Scientist: A tryptophan on one of the target's strands stands out at this site, with a pair of phenylalanines elsewhere on the same face. The target is a DUF427 domain-containing protein from Aminobacter, possibly just one domain of it: MQTGTEELKIRTFDGTVTVTFSDAVIASTTRARVVCVEGEPDVFYIPFEDIYFEMLRAMDKNVHRPDWGMAHFWSVSAVGEAADDFMWAYLAPEPAAAAVANHGAFNPESAGISAVPAEHGIHSTALPDN

The starting design is a 71-residue minibinder: SRYFAELIAEMYRELAAEYPEHRRSLGAFFSSLMGEFLRLGRGASEEEIEELREELEEEVEEFIEENILPQ

Predicted starting complex, target first:
Amino acid sequence: MQTGTEELKIRTFDGTVTVTFSDAVIASTTRARVVCVEGEPDVFYIPFEDIYFEMLRAMDKNVHRPDWGMAHFWSVSAVGEAADDFMWAYLAPEPAAAAVANHGAFNPESAGISAVPAEHGIHSTALPDN
Amino acid sequence: SRYFAELIAEMYRELAAEYPEHRRSLGAFFSSLMGEFLRLGRGASEEEIEELREELEEEVEEFIEENILPQ
Repeated sequence: MQTGTEELKIRTFDGTVTVTFSDAVIASTTRARVVCVEGEPDVFYIPFEDIYFEMLRAMDKNVHRPDWGMAHFWSVSAVGEAADDFMWAYLAPEPAAAAVANHGAFNPESAGISAVPAEHGIHSTALPDN
Repeated sequence: SRYFAELIAEMYRELAAEYPEHRRSLGAFFSSLMGEFLRLGRGASEEEIEELREELEEEVEEFIEENILPQ
């Protein structure tokens, strides 16, 4: 999770982002946003309507982030495996983070995150291949 | 679509502002509601959406009465 208080930059990713856990697909979207915070890795934010909440369970965990608001966390479980702090989201973000309202972000330590640029895309922001 | 995501986020914002000492428990509760109602609302008809909205409001009222308001 990004924790910086520097000016953030938010842009749309032109392509498909897929999130997996233990070979289960947790999310798949063509409408991801990328949040860039100076000095921190870029993070994909995926619209809630493209997330499969069936394998997610809300955690009793909230983390305040200055200028963004409260981050809420979910765990994941599938096929006998589980991970805490798998996804976070800002349900009611402050104005500075309005672009990620109703979007979830995923922990790269436990989530498999794949980003494939659109065919006509000029560049890719995908990790880890570039 | 985004109907329940927007509704649940707004309800959380209003209640967390009214009961700031309960912000953490409200966050956990509304995070669980988000997952539940986004799943239930997928593919739902207009009639089913209205029934789900009523159920959502009942669950929120019950949570407040049981966990927030004095007994």

How do the two fit together?

Colleague: The structures and the changes in binding are all computed, not measured. The binder's first helix lies against the target's His72, Ala92 and Asn102. Its second helix covers that tryptophan, Trp74, along with Phe48 and Phe53, and the loop that follows reaches Ile51 and Glu54.

Scientist: With that design as the baseline, what does methionine in place of the binder's Arg13 do?

Colleague: Predicted affinity is essentially unchanged, so the baseline stays. Both side chains rest against the target's Ala92 from the first helix, which suggests that a flexible chain serves here with or without a charge. The binder's Arg24 also gains a hydrogen bond to the target's Asp60 backbone, with no evident benefit.

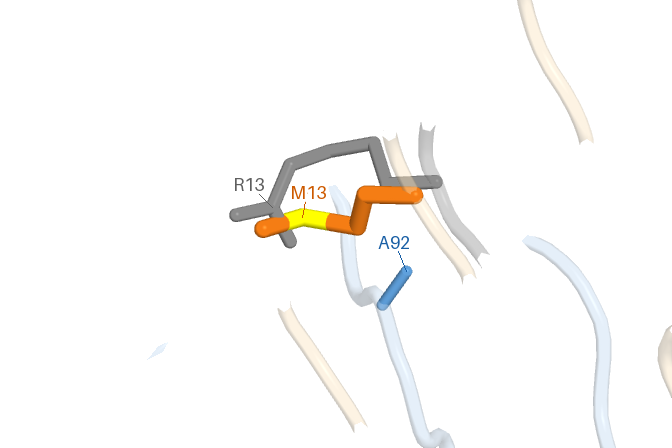
Methionine in place of Arg13 beside Ala92, with the old side chain gray, the new one orange and target residues blue. Throughout, dashed lines are the polar contacts of just the one model drawn; the text goes by what most predictions agree on, which may be fewer bonds.

Scientist: And phenylalanine in place of Met34, on the second helix?

Colleague: That mutant is a far poorer predicted binder. Met34 lies against the target's Phe48, whereas the mutant cannot be placed reliably on the target. Methionine can bend around an aromatic neighbor, and a rigid ring may simply not fit.

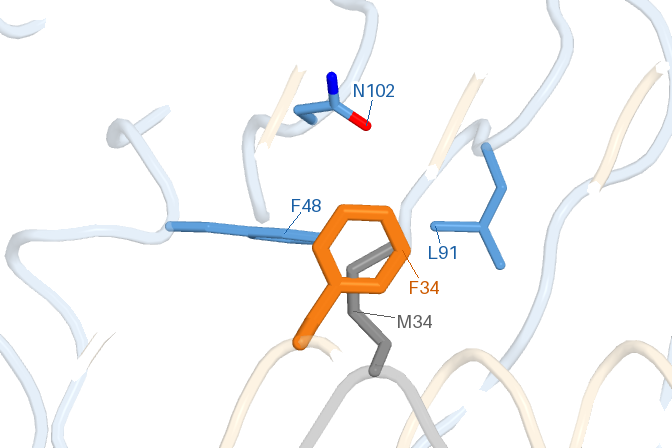
Phenylalanine in place of Met34, with the target's Phe48, Leu91 and Asn102.

Scientist: What about tryptophan in place of Arg42, in the binder's loop?

Colleague: It is expected to reduce affinity. Arg42 donates a hydrogen bond to the backbone of the target's Ile51 and forms a salt bridge with Glu54. The mutant's position is uncertain, but tryptophan has no charge to offer Glu54, which is a plausible cause.

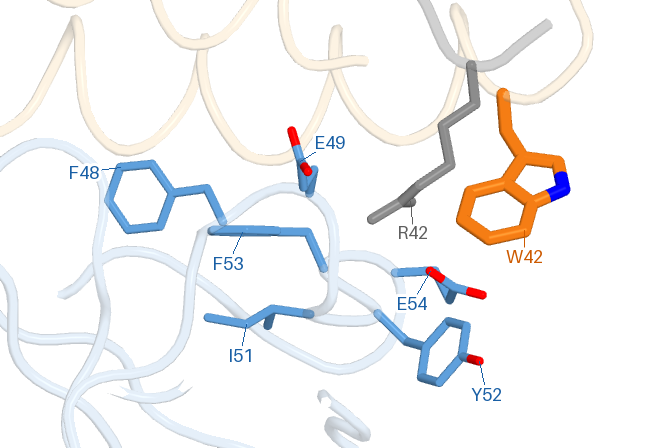
Tryptophan in place of Arg42, with target residues including Ile51 and Glu54.

Scientist: Suppose the second helix has leucine in place of Gly35.

Colleague: The modelled interface deteriorates sharply. Gly35 only grazes the target's Phe53, and with leucine no dependable arrangement emerges. What looks like room to fill may be where the helix needs to approach closely, which glycine allows by having no side chain.

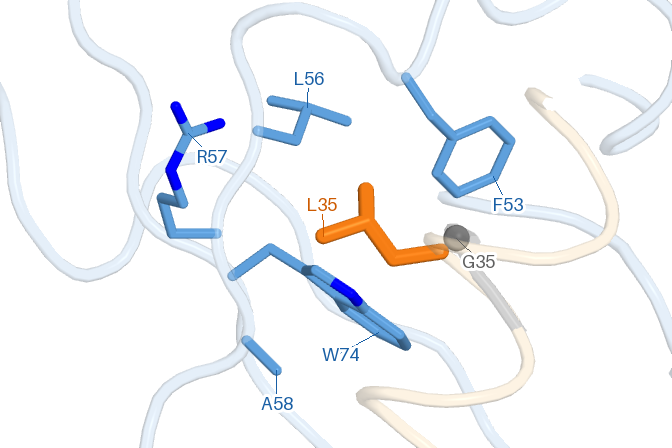
Leucine in place of Gly35, with target residues including Phe53, Leu56 and Trp74.

Scientist: One turn further along, how does glutamate in place of Arg39 fare?

Colleague: Predicted affinity is much lower. Arg39 lies along the target's Phe53 and Glu54 and hydrogen-bonds to the Phe53 backbone. The mutant has no trustworthy binding mode to inspect, but glutamate cannot donate that bond and would probably repel Glu54.

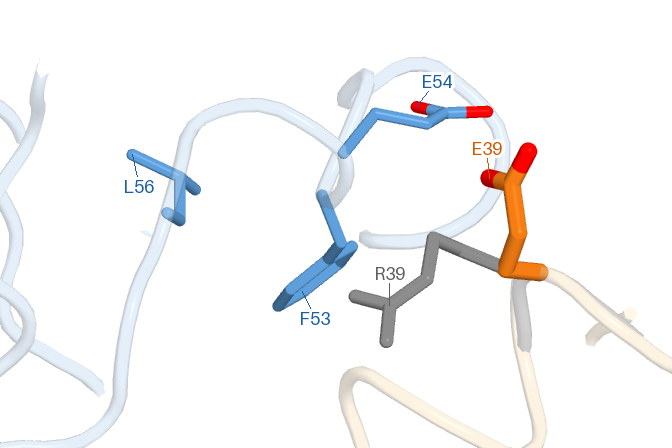
Glutamate in place of Arg39, laid onto the earlier design's pose, with the target's Phe53, Glu54 and Leu56.

Scientist: What happens with tyrosine in place of Gly35?

Colleague: This is a much poorer predicted binder. Glycine's light contact with the target's Phe53 gives way to a complex too uncertain to interpret. As with leucine, I suspect that bulk holds the helix away from the surface. The starting design is still the baseline.

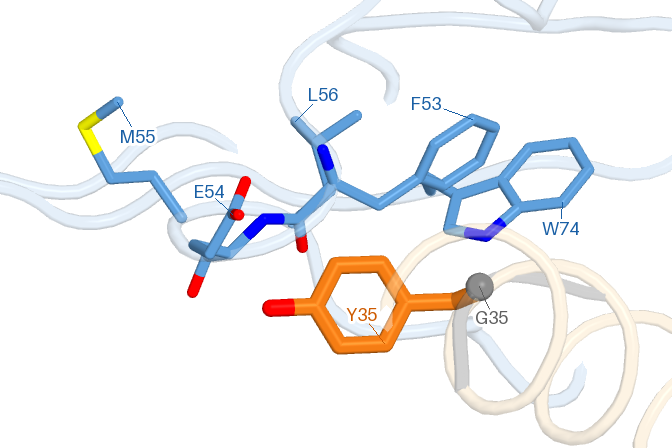
Tyrosine in place of Gly35, laid onto the earlier design's pose, with target residues including Phe53, Leu56 and Trp74.

Scientist: Near the start of the second helix, what about glutamate in place of Arg24?

Colleague: The modelled interface improves greatly, and this mutant becomes the baseline. Arg24 only brushes the target's Asp60, Lys61 and Asn62. Glu24 settles against Asn62, with a hydrogen bond involving backbone. A shorter, negative side chain may sit more comfortably near Lys61, although no salt bridge appears. Negative charge also tends to stabilize the beginning of a helix.

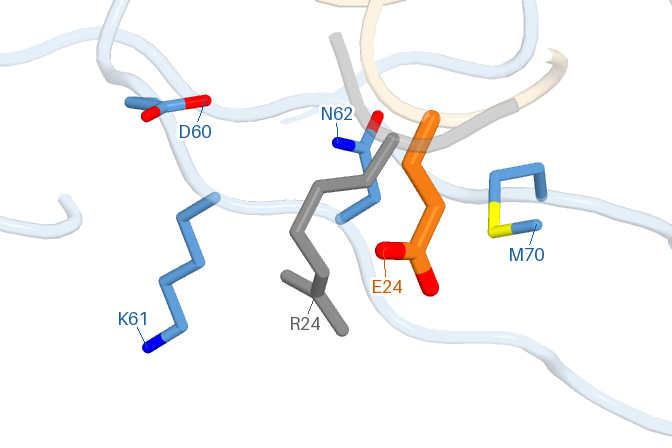
Glutamate in place of Arg24, with the target's Asp60, Lys61, Asn62 and Met70.

Scientist: And next door, glutamate in place of Arg23?

Colleague: That is expected to enhance affinity, so it joins Glu24 in the baseline. Arginine and glutamate both lie against the target's Met70, so the contacts don't explain the gain. Perhaps negative charge suits this end of the helix.

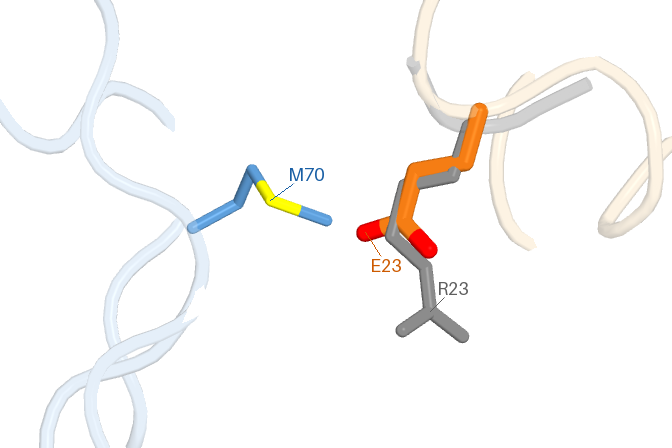
Glutamate in place of Arg23, with the target's Met70.

Scientist: On the first helix, what does threonine in place of Ala9 do?

Colleague: Predicted affinity is lower. Ala9 makes only glancing contact with the target's Leu91 and Asn102. Threonine hydrogen-bonds to Asn102 and the Leu91 backbone, and touches Ala92. However, a backbone hydrogen bond that the baseline has between the binder's Ala5 and Asn102 disappears. The branched side chain may nudge the helix out of position, and threonine generally suits helices less well than alanine. Extra contacts need not mean a better design.

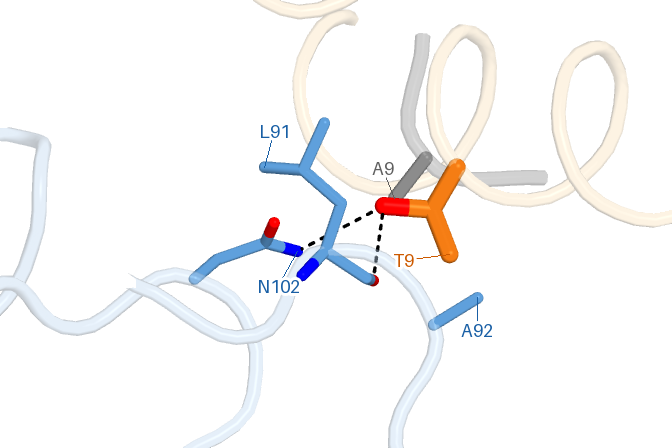
Threonine in place of Ala9, with the target's Leu91, Ala92 and Asn102.

Scientist: How about leucine in place of Ser31, midway along the second helix?

Colleague: The modelled interface deteriorates severely. Ser31 sits against the target's Trp74, while the leucine mutant finds no convincing placement. A hydrophobic side chain might seem a natural partner for tryptophan, but there is probably room only for a small one.

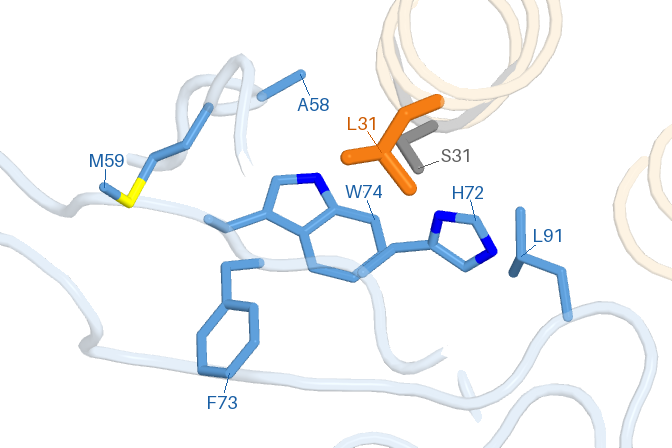
Leucine in place of Ser31, with target residues including Ala58, His72 and Trp74.

Scientist: What comes of tryptophan in place of Arg13?

Colleague: It is expected to reduce affinity substantially. Tryptophan still meets the target's Ala92, as arginine does, but the backbone hydrogen bond between the binder's Ala5 and the target's Asn102 is lost. Since methionine is tolerated, the likely trouble is the broad, rigid ring rather than the missing charge.

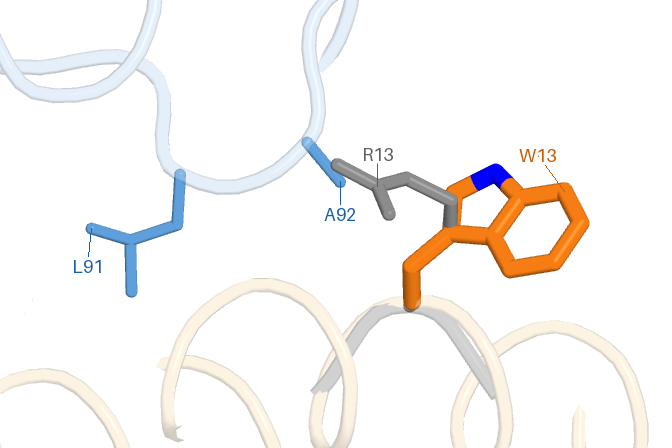
Tryptophan in place of Arg13, with the target's Leu91 and Ala92.

Scientist: And tyrosine in place of Glu23?

Colleague: The mutant is a poorer predicted binder, so Glu23 stays. Tyrosine also leans on the target's Met70, leaving the contacts uninformative. Glutamate comes out ahead of both arginine and tyrosine, which is consistent with a preference for negative charge or a smaller side chain.

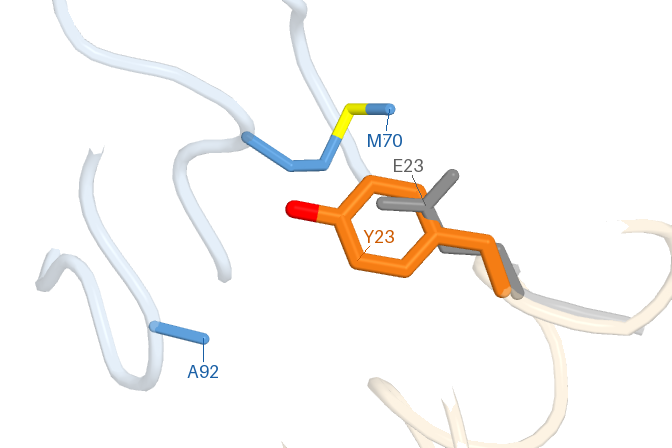
Tyrosine in place of Glu23, with the target's Met70 and Ala92.

Scientist: What does methionine in place of Glu6 do on the first helix?

Colleague: Predicted affinity is lower with it. Either residue just skims the target's Asn102, so no change in contact accounts for the drop. Methionine may be adding hydrophobic surface where there is little to bury it against.

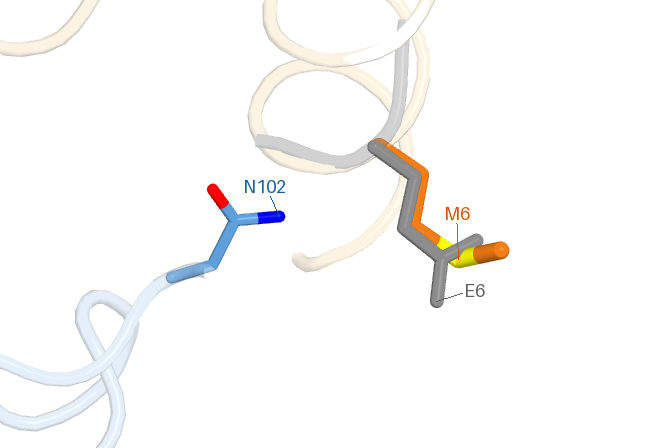
Methionine in place of Glu6, with the target's Asn102.

Scientist: At the beginning of that helix, what about isoleucine in place of Arg2?

Colleague: The modelled interface deteriorates. Arg2 lies against the target's Glu49 and forms a salt bridge with it, despite the like charge of the target's Arg31 nearby. Isoleucine hardly reaches Glu49. Elsewhere, the binder's Arg42 trades its salt bridge with Glu54 for a hydrogen bond to the Glu49 backbone, Ala5 loses its bond to the target's Asn102, and the binder's Ala28 gains contact with Asp60. I infer that Arg2's charge pairing helps seat the whole binder and outweighs any repulsion.

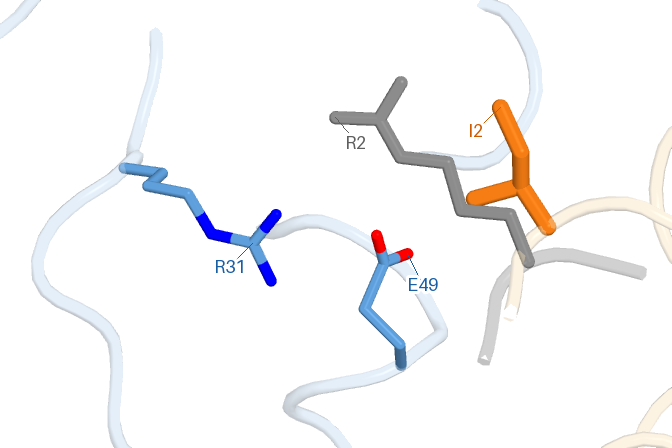
Isoleucine in place of Arg2, with the target's Arg31 and Glu49.

Scientist: How does phenylalanine in place of Tyr12, on the same helix, compare?

Colleague: It is a far poorer predicted binder. Both rings nestle against the target's His72, Leu91 and Ala92, so the contacts don't explain the loss. The only chemical difference is the hydroxyl group, which evidently matters to the prediction even though no hydrogen bond to the target shows up.

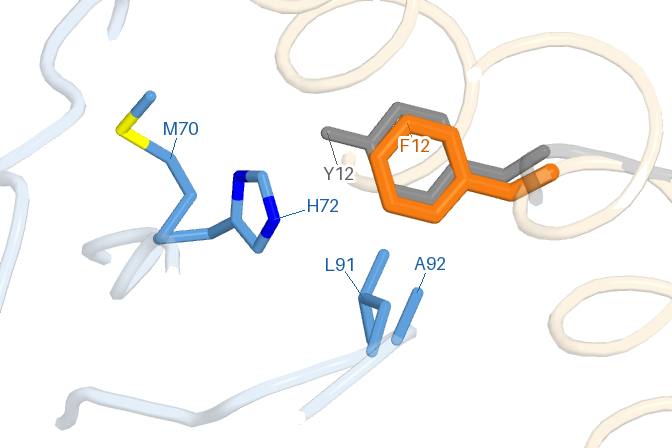
Phenylalanine in place of Tyr12, with the target's Met70, His72, Leu91 and Ala92.

Scientist: With Glu23 and Glu24 now in the baseline, what does tyrosine in place of Gly35 do?

Colleague: Predicted affinity is far lower. This time the complex can be interpreted: where glycine only grazes the target's Phe53, tyrosine presses against both Phe48 and Phe53. Meanwhile the binder's Leu38 loses contact with Phe48, Arg39 loses contact with Glu54, and Ala5 loses its bond to Asn102. The ring seems to make its own contacts by displacing others, which fits the idea that this position needs to stay small.

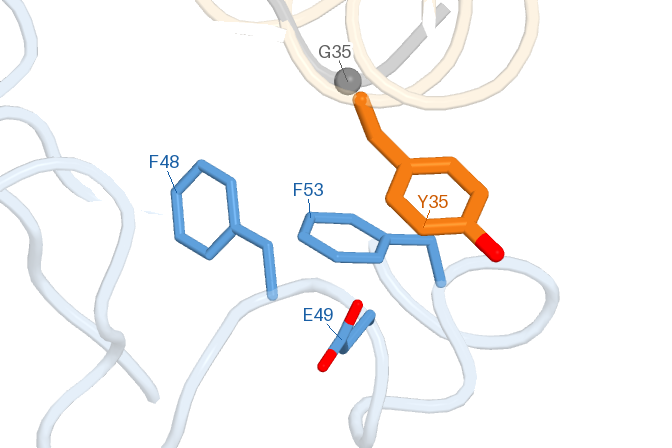
Tyrosine in place of Gly35, with the old binder laid onto the new pose, beside the target's Phe48, Glu49 and Phe53.

Scientist: And methionine in place of Leu38, on the second helix?

Colleague: The modelled interface improves, and the mutation is kept. Leu38 lies against the target's Phe48 and Phe53. Methionine retains those contacts and also reaches Glu49. Its longer, unbranched chain probably follows the aromatic surface more closely, and its sulfur can interact favorably with such rings.

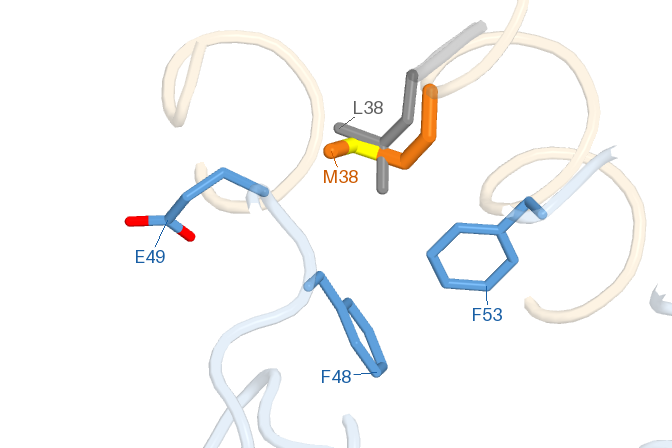
Methionine in place of Leu38, with the target's Phe48, Glu49 and Phe53.

Scientist: Which design comes out best overall?

Colleague: The one with Glu23, Glu24 and Met38. It is a far better predicted binder than the starting design, and its interface is modelled with confidence. Its sequence is: SRYFAELIAEMYRELAAEYPEHEESLGAFFSSLMGEFMRLGRGASEEEIEELREELEEEVEEFIEENILPQ

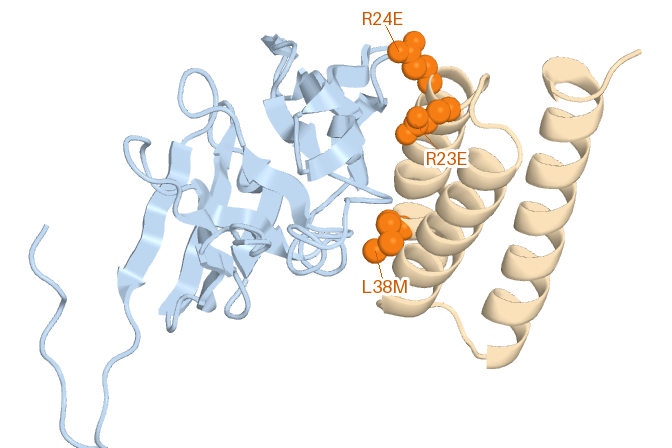
The whole final complex, with the target pale blue, the binder pale orange and the side chains that differ from the start as orange spheres.

Scientist: So what does this target want from a binder?

Colleague: The predictions favor flexible hydrophobic side chains over its phenylalanines: the binder's Met34 against Phe48, and Met38 across Phe48 and Phe53. Beside these they favor very small residues, Gly35 facing the target's Phe53 and Ser31 facing Trp74.

Around that core, they favor arginine at binder positions 2, 39 and 42, near the target's acidic Glu49 and Glu54 and the backbone of Ile51 and Phe53. At the start of the second helix they favor glutamate, most strongly at position 24 beside the target's Asn62, and also at 23 beside Met70. On the first helix they favor Tyr12 with its hydroxyl, a flexible chain at 13, and keeping Glu6, Ala9 and the backbone hydrogen bond between Ala5 and the target's Asn102.

They disfavor added bulk at binder positions 9, 31 and 35, rings at 13, 23 and 34, and loss of the positive charges that face the target's glutamates.